# A minibinder against a cyclodipeptide synthase

The target was a cyclodipeptide synthase from Candidatus Paracaedibacteraceae, possibly a single domain of that protein. Its binding site was largely helical, with adjoining strands and loops, and offered both charged and nonpolar side chains.

Target sequence: MTVVPNIVDQPEIMYDPRVDSKGHALIGVSPFNGYYNSQNIDVLVAWAAENFKEFHVFTMDGASKYNLMAQGYSEEEAIKKTRKQDKHLYNKIVRALKKIGCPPSDVMSKILLISDLKRNNKYQELYNIYCDFYEKNQDFQEDCLNAAKAILHGKMMTNIDQAAEIAVRYLLEEIPVWFDTPAIMNIQSSVFVYKDLPFYWKKVCCDYNLVSPHQQIYIKDDIS

Starting binder sequence: SEKEKQLKALKKAEKEFEKAMKVLKKKAEKDGNEIALALIKEMKHIFTTAADRLEVLIGYDDD

The two are predicted to dock like this:
Amino acid sequence: MTVVPNIVDQPEIMYDPRVDSKGHALIGVSPFNGYYNSQNIDVLVAWAAENFKEFHVFTMDGASKYNLMAQGYSEEEAIKKTRKQDKHLYNKIVRALKKIGCPPSDVMSKILLISDLKRNNKYQELYNIYCDFYEKNQDFQEDCLNAAKAILHGKMMTNIDQAAEIAVRYLLEEIPVWFDTPAIMNIQSSVFVYKDLPFYWKKVCCDYNLVSPHQQIYIKDDIS
Amino acid sequence: SEKEKQLKALKKAEKEFEKAMKVLKKKAEKDGNEIALALIKEMKHIFTTAADRLEVLIGYDDD
């Protein structure tokens, strides 16, 4: 009878997954934020292992080049600097997984890299859909660009609008993961866990009804 | 040690790969071959990502 799925609720933000301790968590980590140091990554990984049946750790390897290019680095310099940052972050994640007893043979499968997900057909389908929406919906485009400007805040820019056009590529690459990890990973549901949800990024996630009903977002900033 | 031999072999493989990619990139740039340039960029990313992961697992260190 019903021809259209009834997606009436906004995605769950600031939800406590300990009440729903089943399912999957995707722990986002970033080199941009000192919050994701070795100690905090250890705590996040241990917390995920304790509270979810399965989890992965996600990072946007390679994509930091866009933020560096927006700041004026050449593409070659940005790629080289990004690779160094990614290697350090990967090492912290590996150490955290070993500390909770993850066998060495399983460590690689617990780490999801955006560079690997780009080869996933479903990721590419979603990426194309959301990029098309970005090109056609001026409010969504503006919110994404303003989110990119917020990432660049405090950095010297002679033309912030031009810099945001470069930096927004990072955000566009991560959108499919924030919005529909269940589809990408072929799992029933997932909780994306991250430190914060800044004003414009919250608008991107919440105001356009694009987040899958099987995807939750949990803002976890309470590491003691 | 076996760990040192593995790391040395990995670094050697990365250097040889990098040399080959530079040669292919120069040729593709000279020919204006945009498809080849894109493929070279993808190959470099795949290889360096895998090499960095393997280095971490072989040479696990406590900083």

The 63-residue binder met this site mainly through its second helix. All structures and binding effects described here came from computation, not experiment. Each trial mutated the working design, the best binder up to that point, and was compared with it.

## Helix 2 and its charged partners

Trial 1, p.Arg53Ala, replaced a binder arginine that lay against target Tyr90 and Leu113 and formed a salt bridge with target Asp116. The predicted effect was negative, and no reliable pose emerged. Alanine was probably too small to cover that surface.

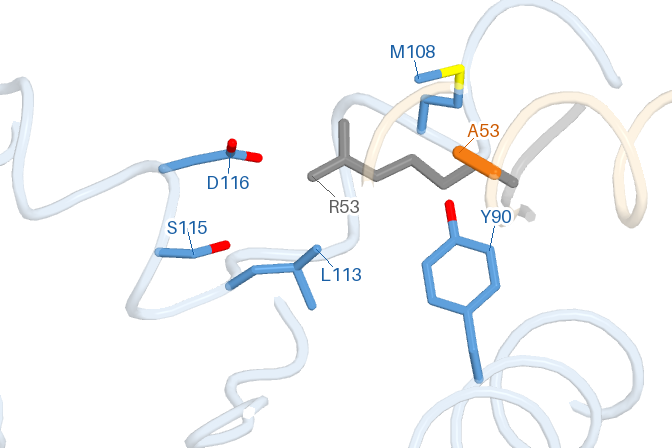
Binder mutation p.Arg53Ala near target Tyr90, Leu113 and Asp116, with the old side chain gray, the new one orange and target residues blue. The close-ups each come from a single predicted structure, whose polar contacts are dashed; the text goes by what most predictions agree on, which may be fewer bonds.

In trial 2, p.Asp52Glu lengthened an acidic side chain that touched target Arg83 and Lys87 and formed a salt bridge with the former. This had a negative predicted effect and left the complex uncertain. Since the charge was preserved, the extra methylene may have misplaced the carboxylate.

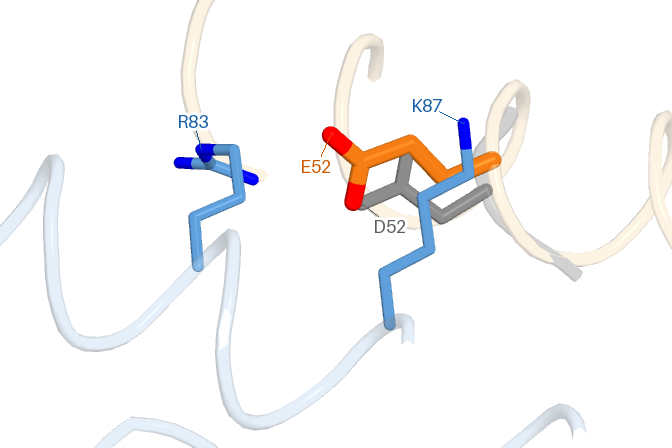
Binder mutation p.Asp52Glu beside target Arg83 and Lys87.

Trial 3 exchanged the same aspartate for an amide, with p.Asp52Gln. The predicted effect was negative, with no dependable placement of the binder. Glutamine, both longer and uncharged, could not have reproduced the salt bridge.

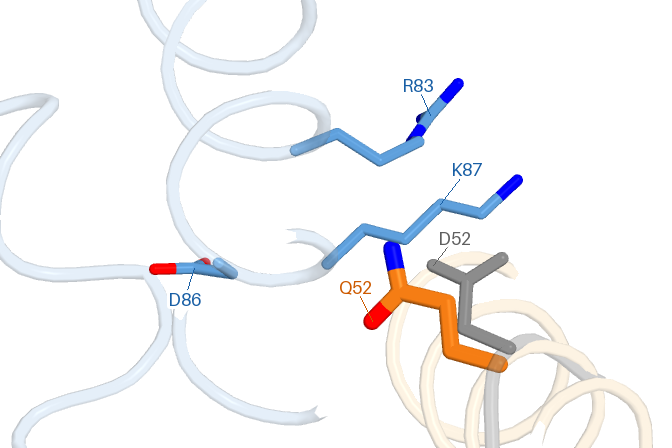
Binder mutation p.Asp52Gln with target Arg83, Asp86 and Lys87.

With p.Asp52Ser, trial 4 put a small hydroxyl side chain in place of that partner of target Arg83. A negative effect was predicted, and the pose was unresolved. Compactness without charge apparently did not suffice.

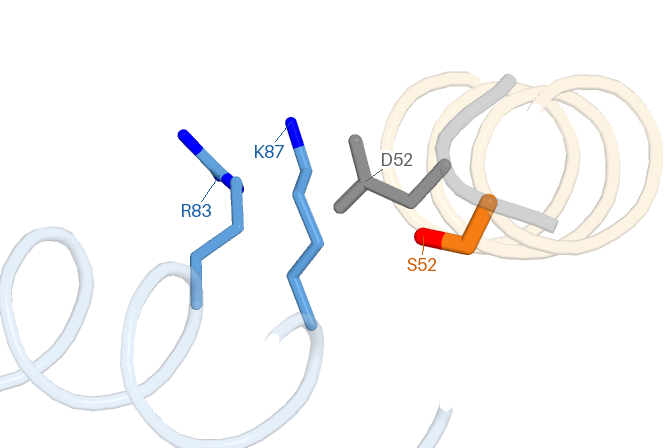
Binder mutation p.Asp52Ser near target Arg83 and Lys87.

Trial 5, p.Glu42Asn, altered a binder residue with no persistent target contact. The predicted effect was neutral, and the mutation was not kept. There may have been little to lose, although an uncertain pose weakened that reading.

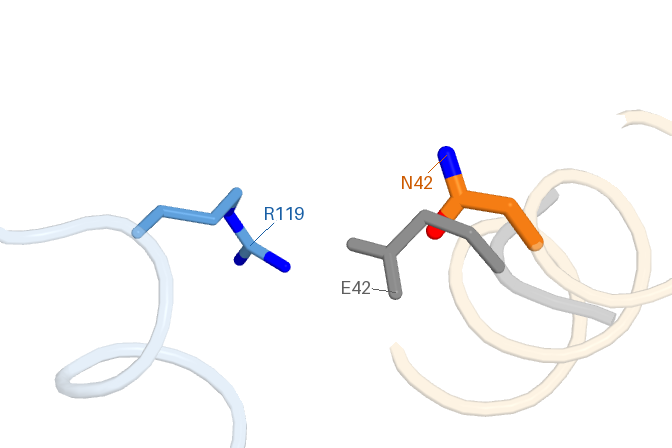
Binder mutation p.Glu42Asn and target Arg119.

Trial 6 returned to the aspartate facing target Arg83 and Lys87, with p.Asp52Thr. Its predicted effect was negative, and no trustworthy complex resulted. Together, the four replacements suggested that this position needed both a negative charge and a short reach.

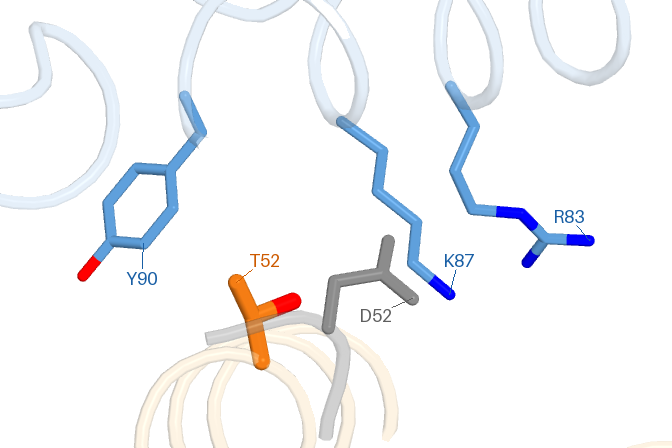
Binder mutation p.Asp52Thr with target Arg83, Lys87 and Tyr90.

In trial 7, p.Glu55Arg reversed the charge of a glutamate that rested against target Lys87 in a salt bridge. The predicted effect was negative. The pose was uncertain, but repulsion between arginine and lysine was a plausible cause.

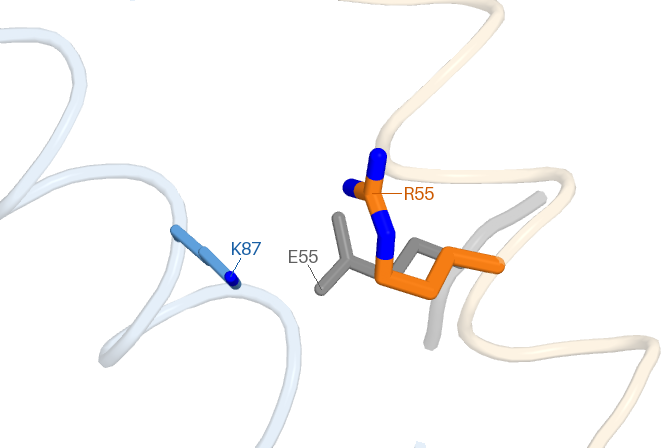
Binder mutation p.Glu55Arg opposite target Lys87.

## The surroundings of target Arg83 and Lys87

Trial 8, p.Thr48Met, replaced a threonine that leaned on target Arg83. The predicted effect was neutral, and threonine stayed. Methionine touched the same arginine, while binder Lys11 came near the like charge of target Lys87. The longer side chain had found no new partner, which might explain the result.

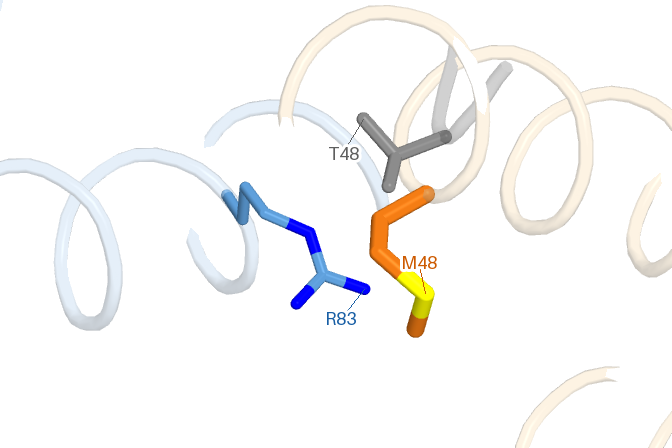
Binder mutation p.Thr48Met beside target Arg83.

On helix 1, trial 9 used p.Glu14Asp to shorten another salt-bridge partner of target Arg83. No appreciable effect was predicted, so glutamate remained. Aspartate preserved the bridge, suggesting that length mattered less here than at binder position 52.

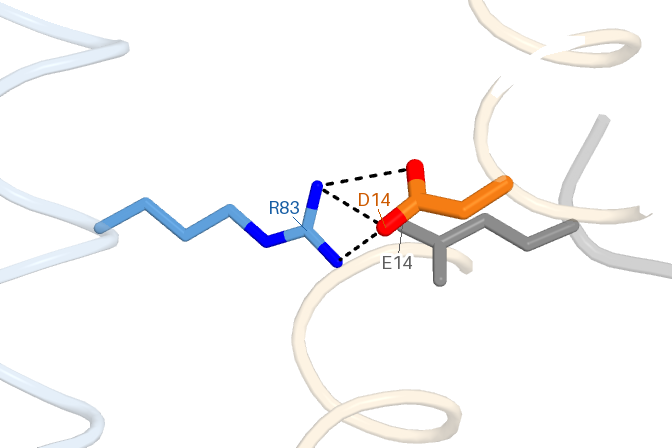
Binder mutation p.Glu14Asp and target Arg83.

Trial 10 applied p.Glu55His to the glutamate paired with target Lys87. The predicted effect was neutral, and the change was set aside. Histidine lay against the lysine and hydrogen-bonded to it. A largely uncharged acceptor could apparently stand in for the acid, whereas positively charged arginine could not.

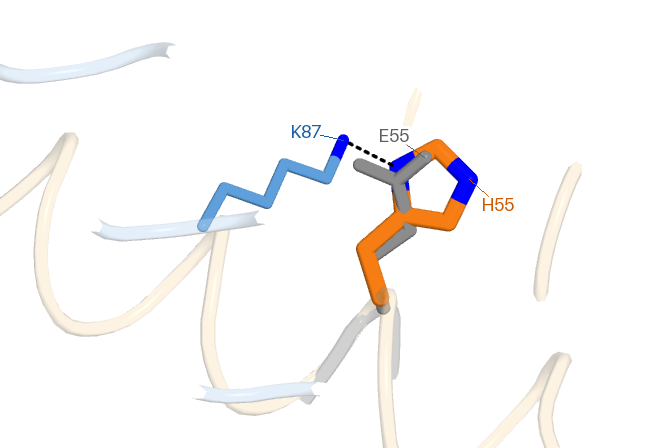
Binder mutation p.Glu55His next to target Lys87.

Trial 11 combined p.Glu14Asp, at the bridge to target Arg83, with p.Arg53Val, at the contact with target Tyr90, Leu113 and Asp116. The pair had a negative predicted effect and gave no reliable pose. Because p.Glu14Asp alone had been neutral, the short valine was the likelier cause, perhaps leaving the surface poorly covered.

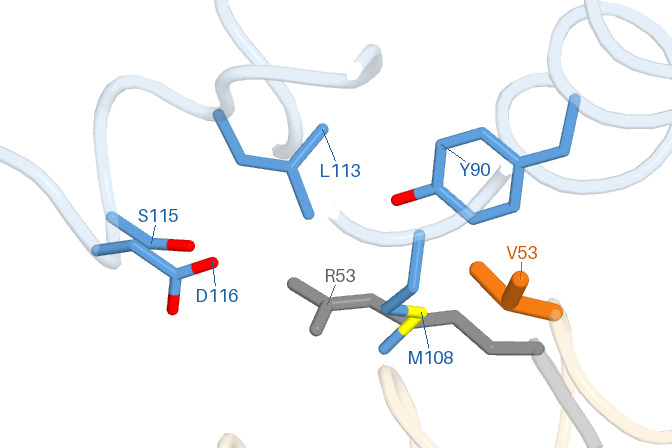
Binder mutation p.Arg53Val near target Tyr90, Met108, Leu113 and Asp116.

Trial 12 introduced p.Arg53Lys and p.Glu55Lys, replacing the salt-bridge partners of target Asp116 and Lys87, respectively. The predicted effect was negative, and the binder's placement was uncertain. Binder Lys55 may have repelled target Lys87, and binder Lys53 lacked arginine's broad, flat end, but their contributions could not be separated.

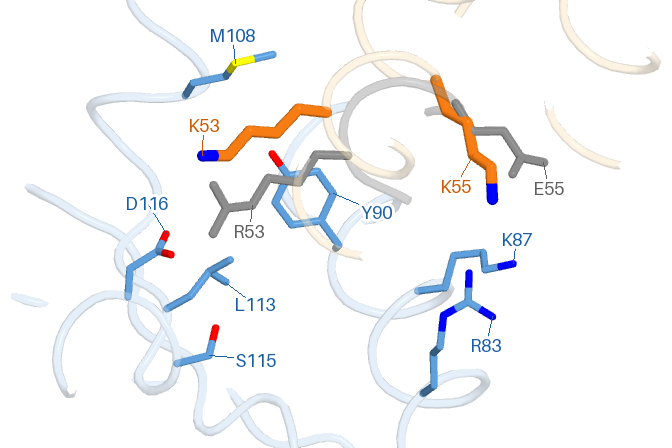
Binder mutations p.Arg53Lys and p.Glu55Lys with target Lys87, Tyr90, Leu113 and Asp116.

## The nonpolar patch and the rim of the site

In trial 13, p.Leu57Ile moved the branch point of a side chain touching target Val94 and Met108. The predicted effect was neutral, and leucine was retained. Isoleucine made no lasting target contact, so the leucine's packing may have contributed little.

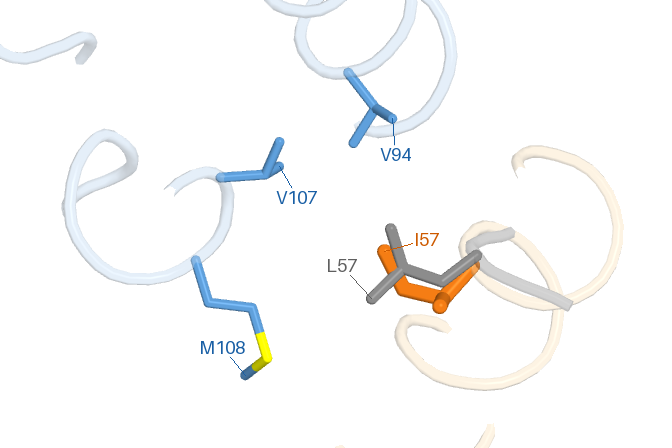
Binder mutation p.Leu57Ile near target Val94, Val107 and Met108.

Trial 14, p.Lys41His, replaced a lysine that formed a salt bridge with target Glu75. This produced a neutral predicted effect and was not carried forward. Histidine only grazed target Lys65 and Ile79, suggesting that the original bridge was dispensable.

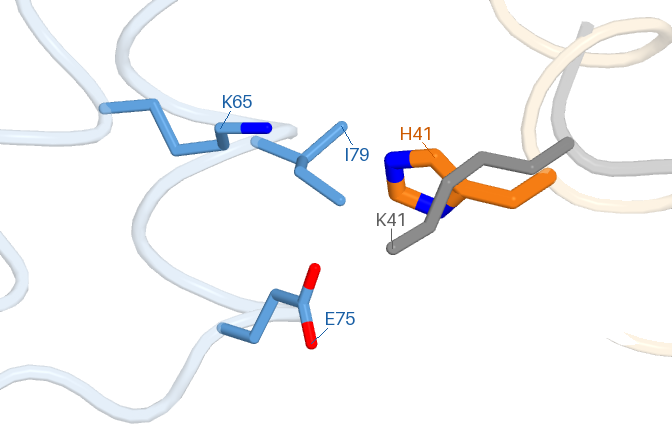
Binder mutation p.Lys41His with target Lys65, Glu75 and Ile79.

Trial 15 paired p.Thr48Phe, at the contact with target Arg83, with p.Leu57Met, at the contact with target Val94 and Met108. The predicted effect was positive, and both entered the working design. Binder Phe48 lay against target Arg83, while binder Met57 touched target Val94 and Pro104. Binder Lys11 again approached target Lys87. An aromatic ring can pair well with arginine, and flexible methionine can follow an uneven surface, but neither mutation was tested alone.

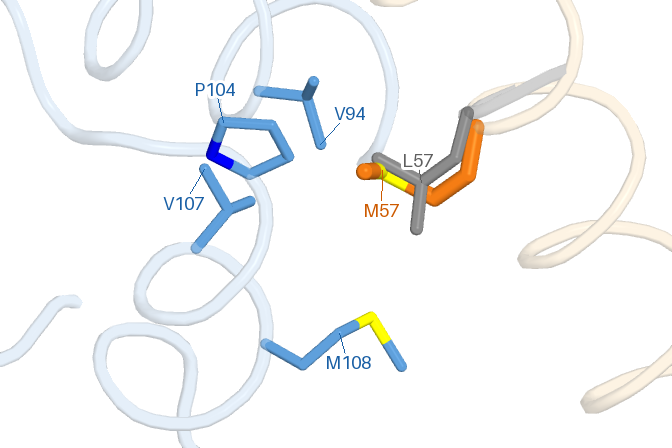
Binder mutation p.Leu57Met among target Val94, Pro104, Val107 and Met108.

In trial 16, p.Arg53Phe replaced the arginine that now touched target Tyr90, Met108 and Leu113 and still bridged to target Asp116. A positive effect was predicted, and the working design took up the mutation. Phenylalanine gave up the bridge, kept the other contacts and reached target Ile111. Elsewhere, binder His45 touched and hydrogen-bonded to target Asp61, while binder Thr49 gained contact with target Tyr90 and binder Val56 lost it. Given the results with alanine, valine and lysine, this mostly nonpolar patch seemed to favor a large, flat side chain more than a charge.

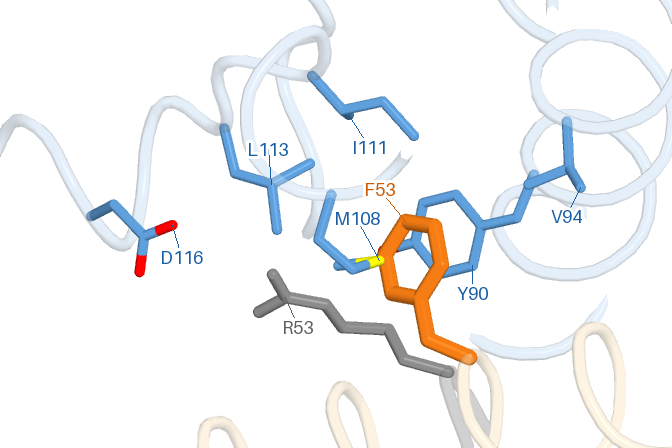
Binder mutation p.Arg53Phe among target Tyr90, Met108, Ile111, Leu113 and Asp116.

Trial 17, p.Val56Ile, enlarged a side chain resting on target Asn91 and Val94. Its predicted effect was positive, and it was kept. Isoleucine held both contacts and regained target Tyr90, although binder Asp52 lost touch with that tyrosine and binder Met57 with target Val94. The added carbon probably filled the space beside the ring more closely.

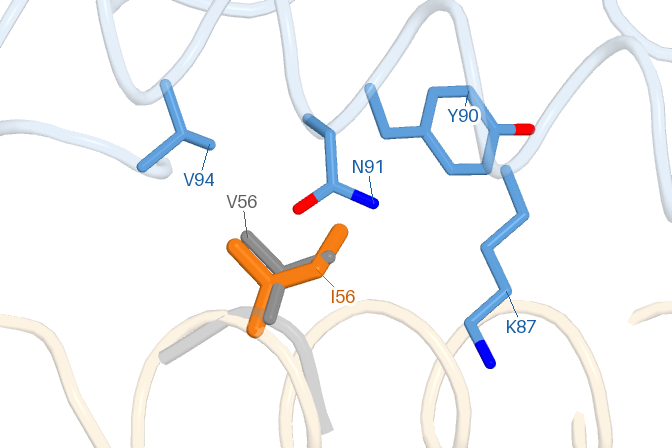
Binder mutation p.Val56Ile with target Lys87, Tyr90, Asn91 and Val94.

## The interface as a whole

The best design carried p.Thr48Phe, p.Arg53Phe, p.Val56Ile and p.Leu57Met. Its predicted binding was far better than that of the starting design, and its interface was modelled with confidence.

Final binder sequence: SEKEKQLKALKKAEKEFEKAMKVLKKKAEKDGNEIALALIKEMKHIFFTAADFLEIMIGYDDD

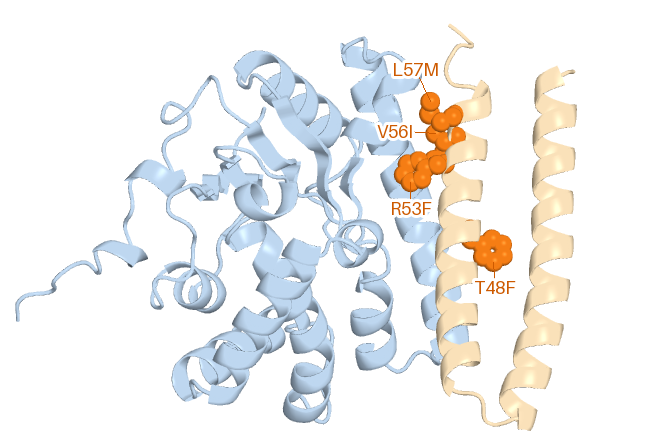
The final complex, with the target pale blue, the binder pale orange and side chains that differ from the start shown as orange spheres.

The predictions favored a nonpolar cluster flanked by acidic residues. Binder position 53 did best with an aromatic ring, which finally lay against target Tyr90, Val94, Met108 and Ile111, and position 56 with isoleucine beside it. Binder Phe48, on target Arg83, and binder Met57, on target Pro104 and Val107, were supported only as a pair. Binder Tyr60, never varied, extended the cluster and hydrogen-bonded to target Lys98 and Cys102.

Facing target Arg83 and Lys87, the predictions favored aspartate at binder position 52, either acid at 14, and glutamate or histidine at 55. They argued against a small side chain at 53, a longer or uncharged one at 52, and a positive charge at 55.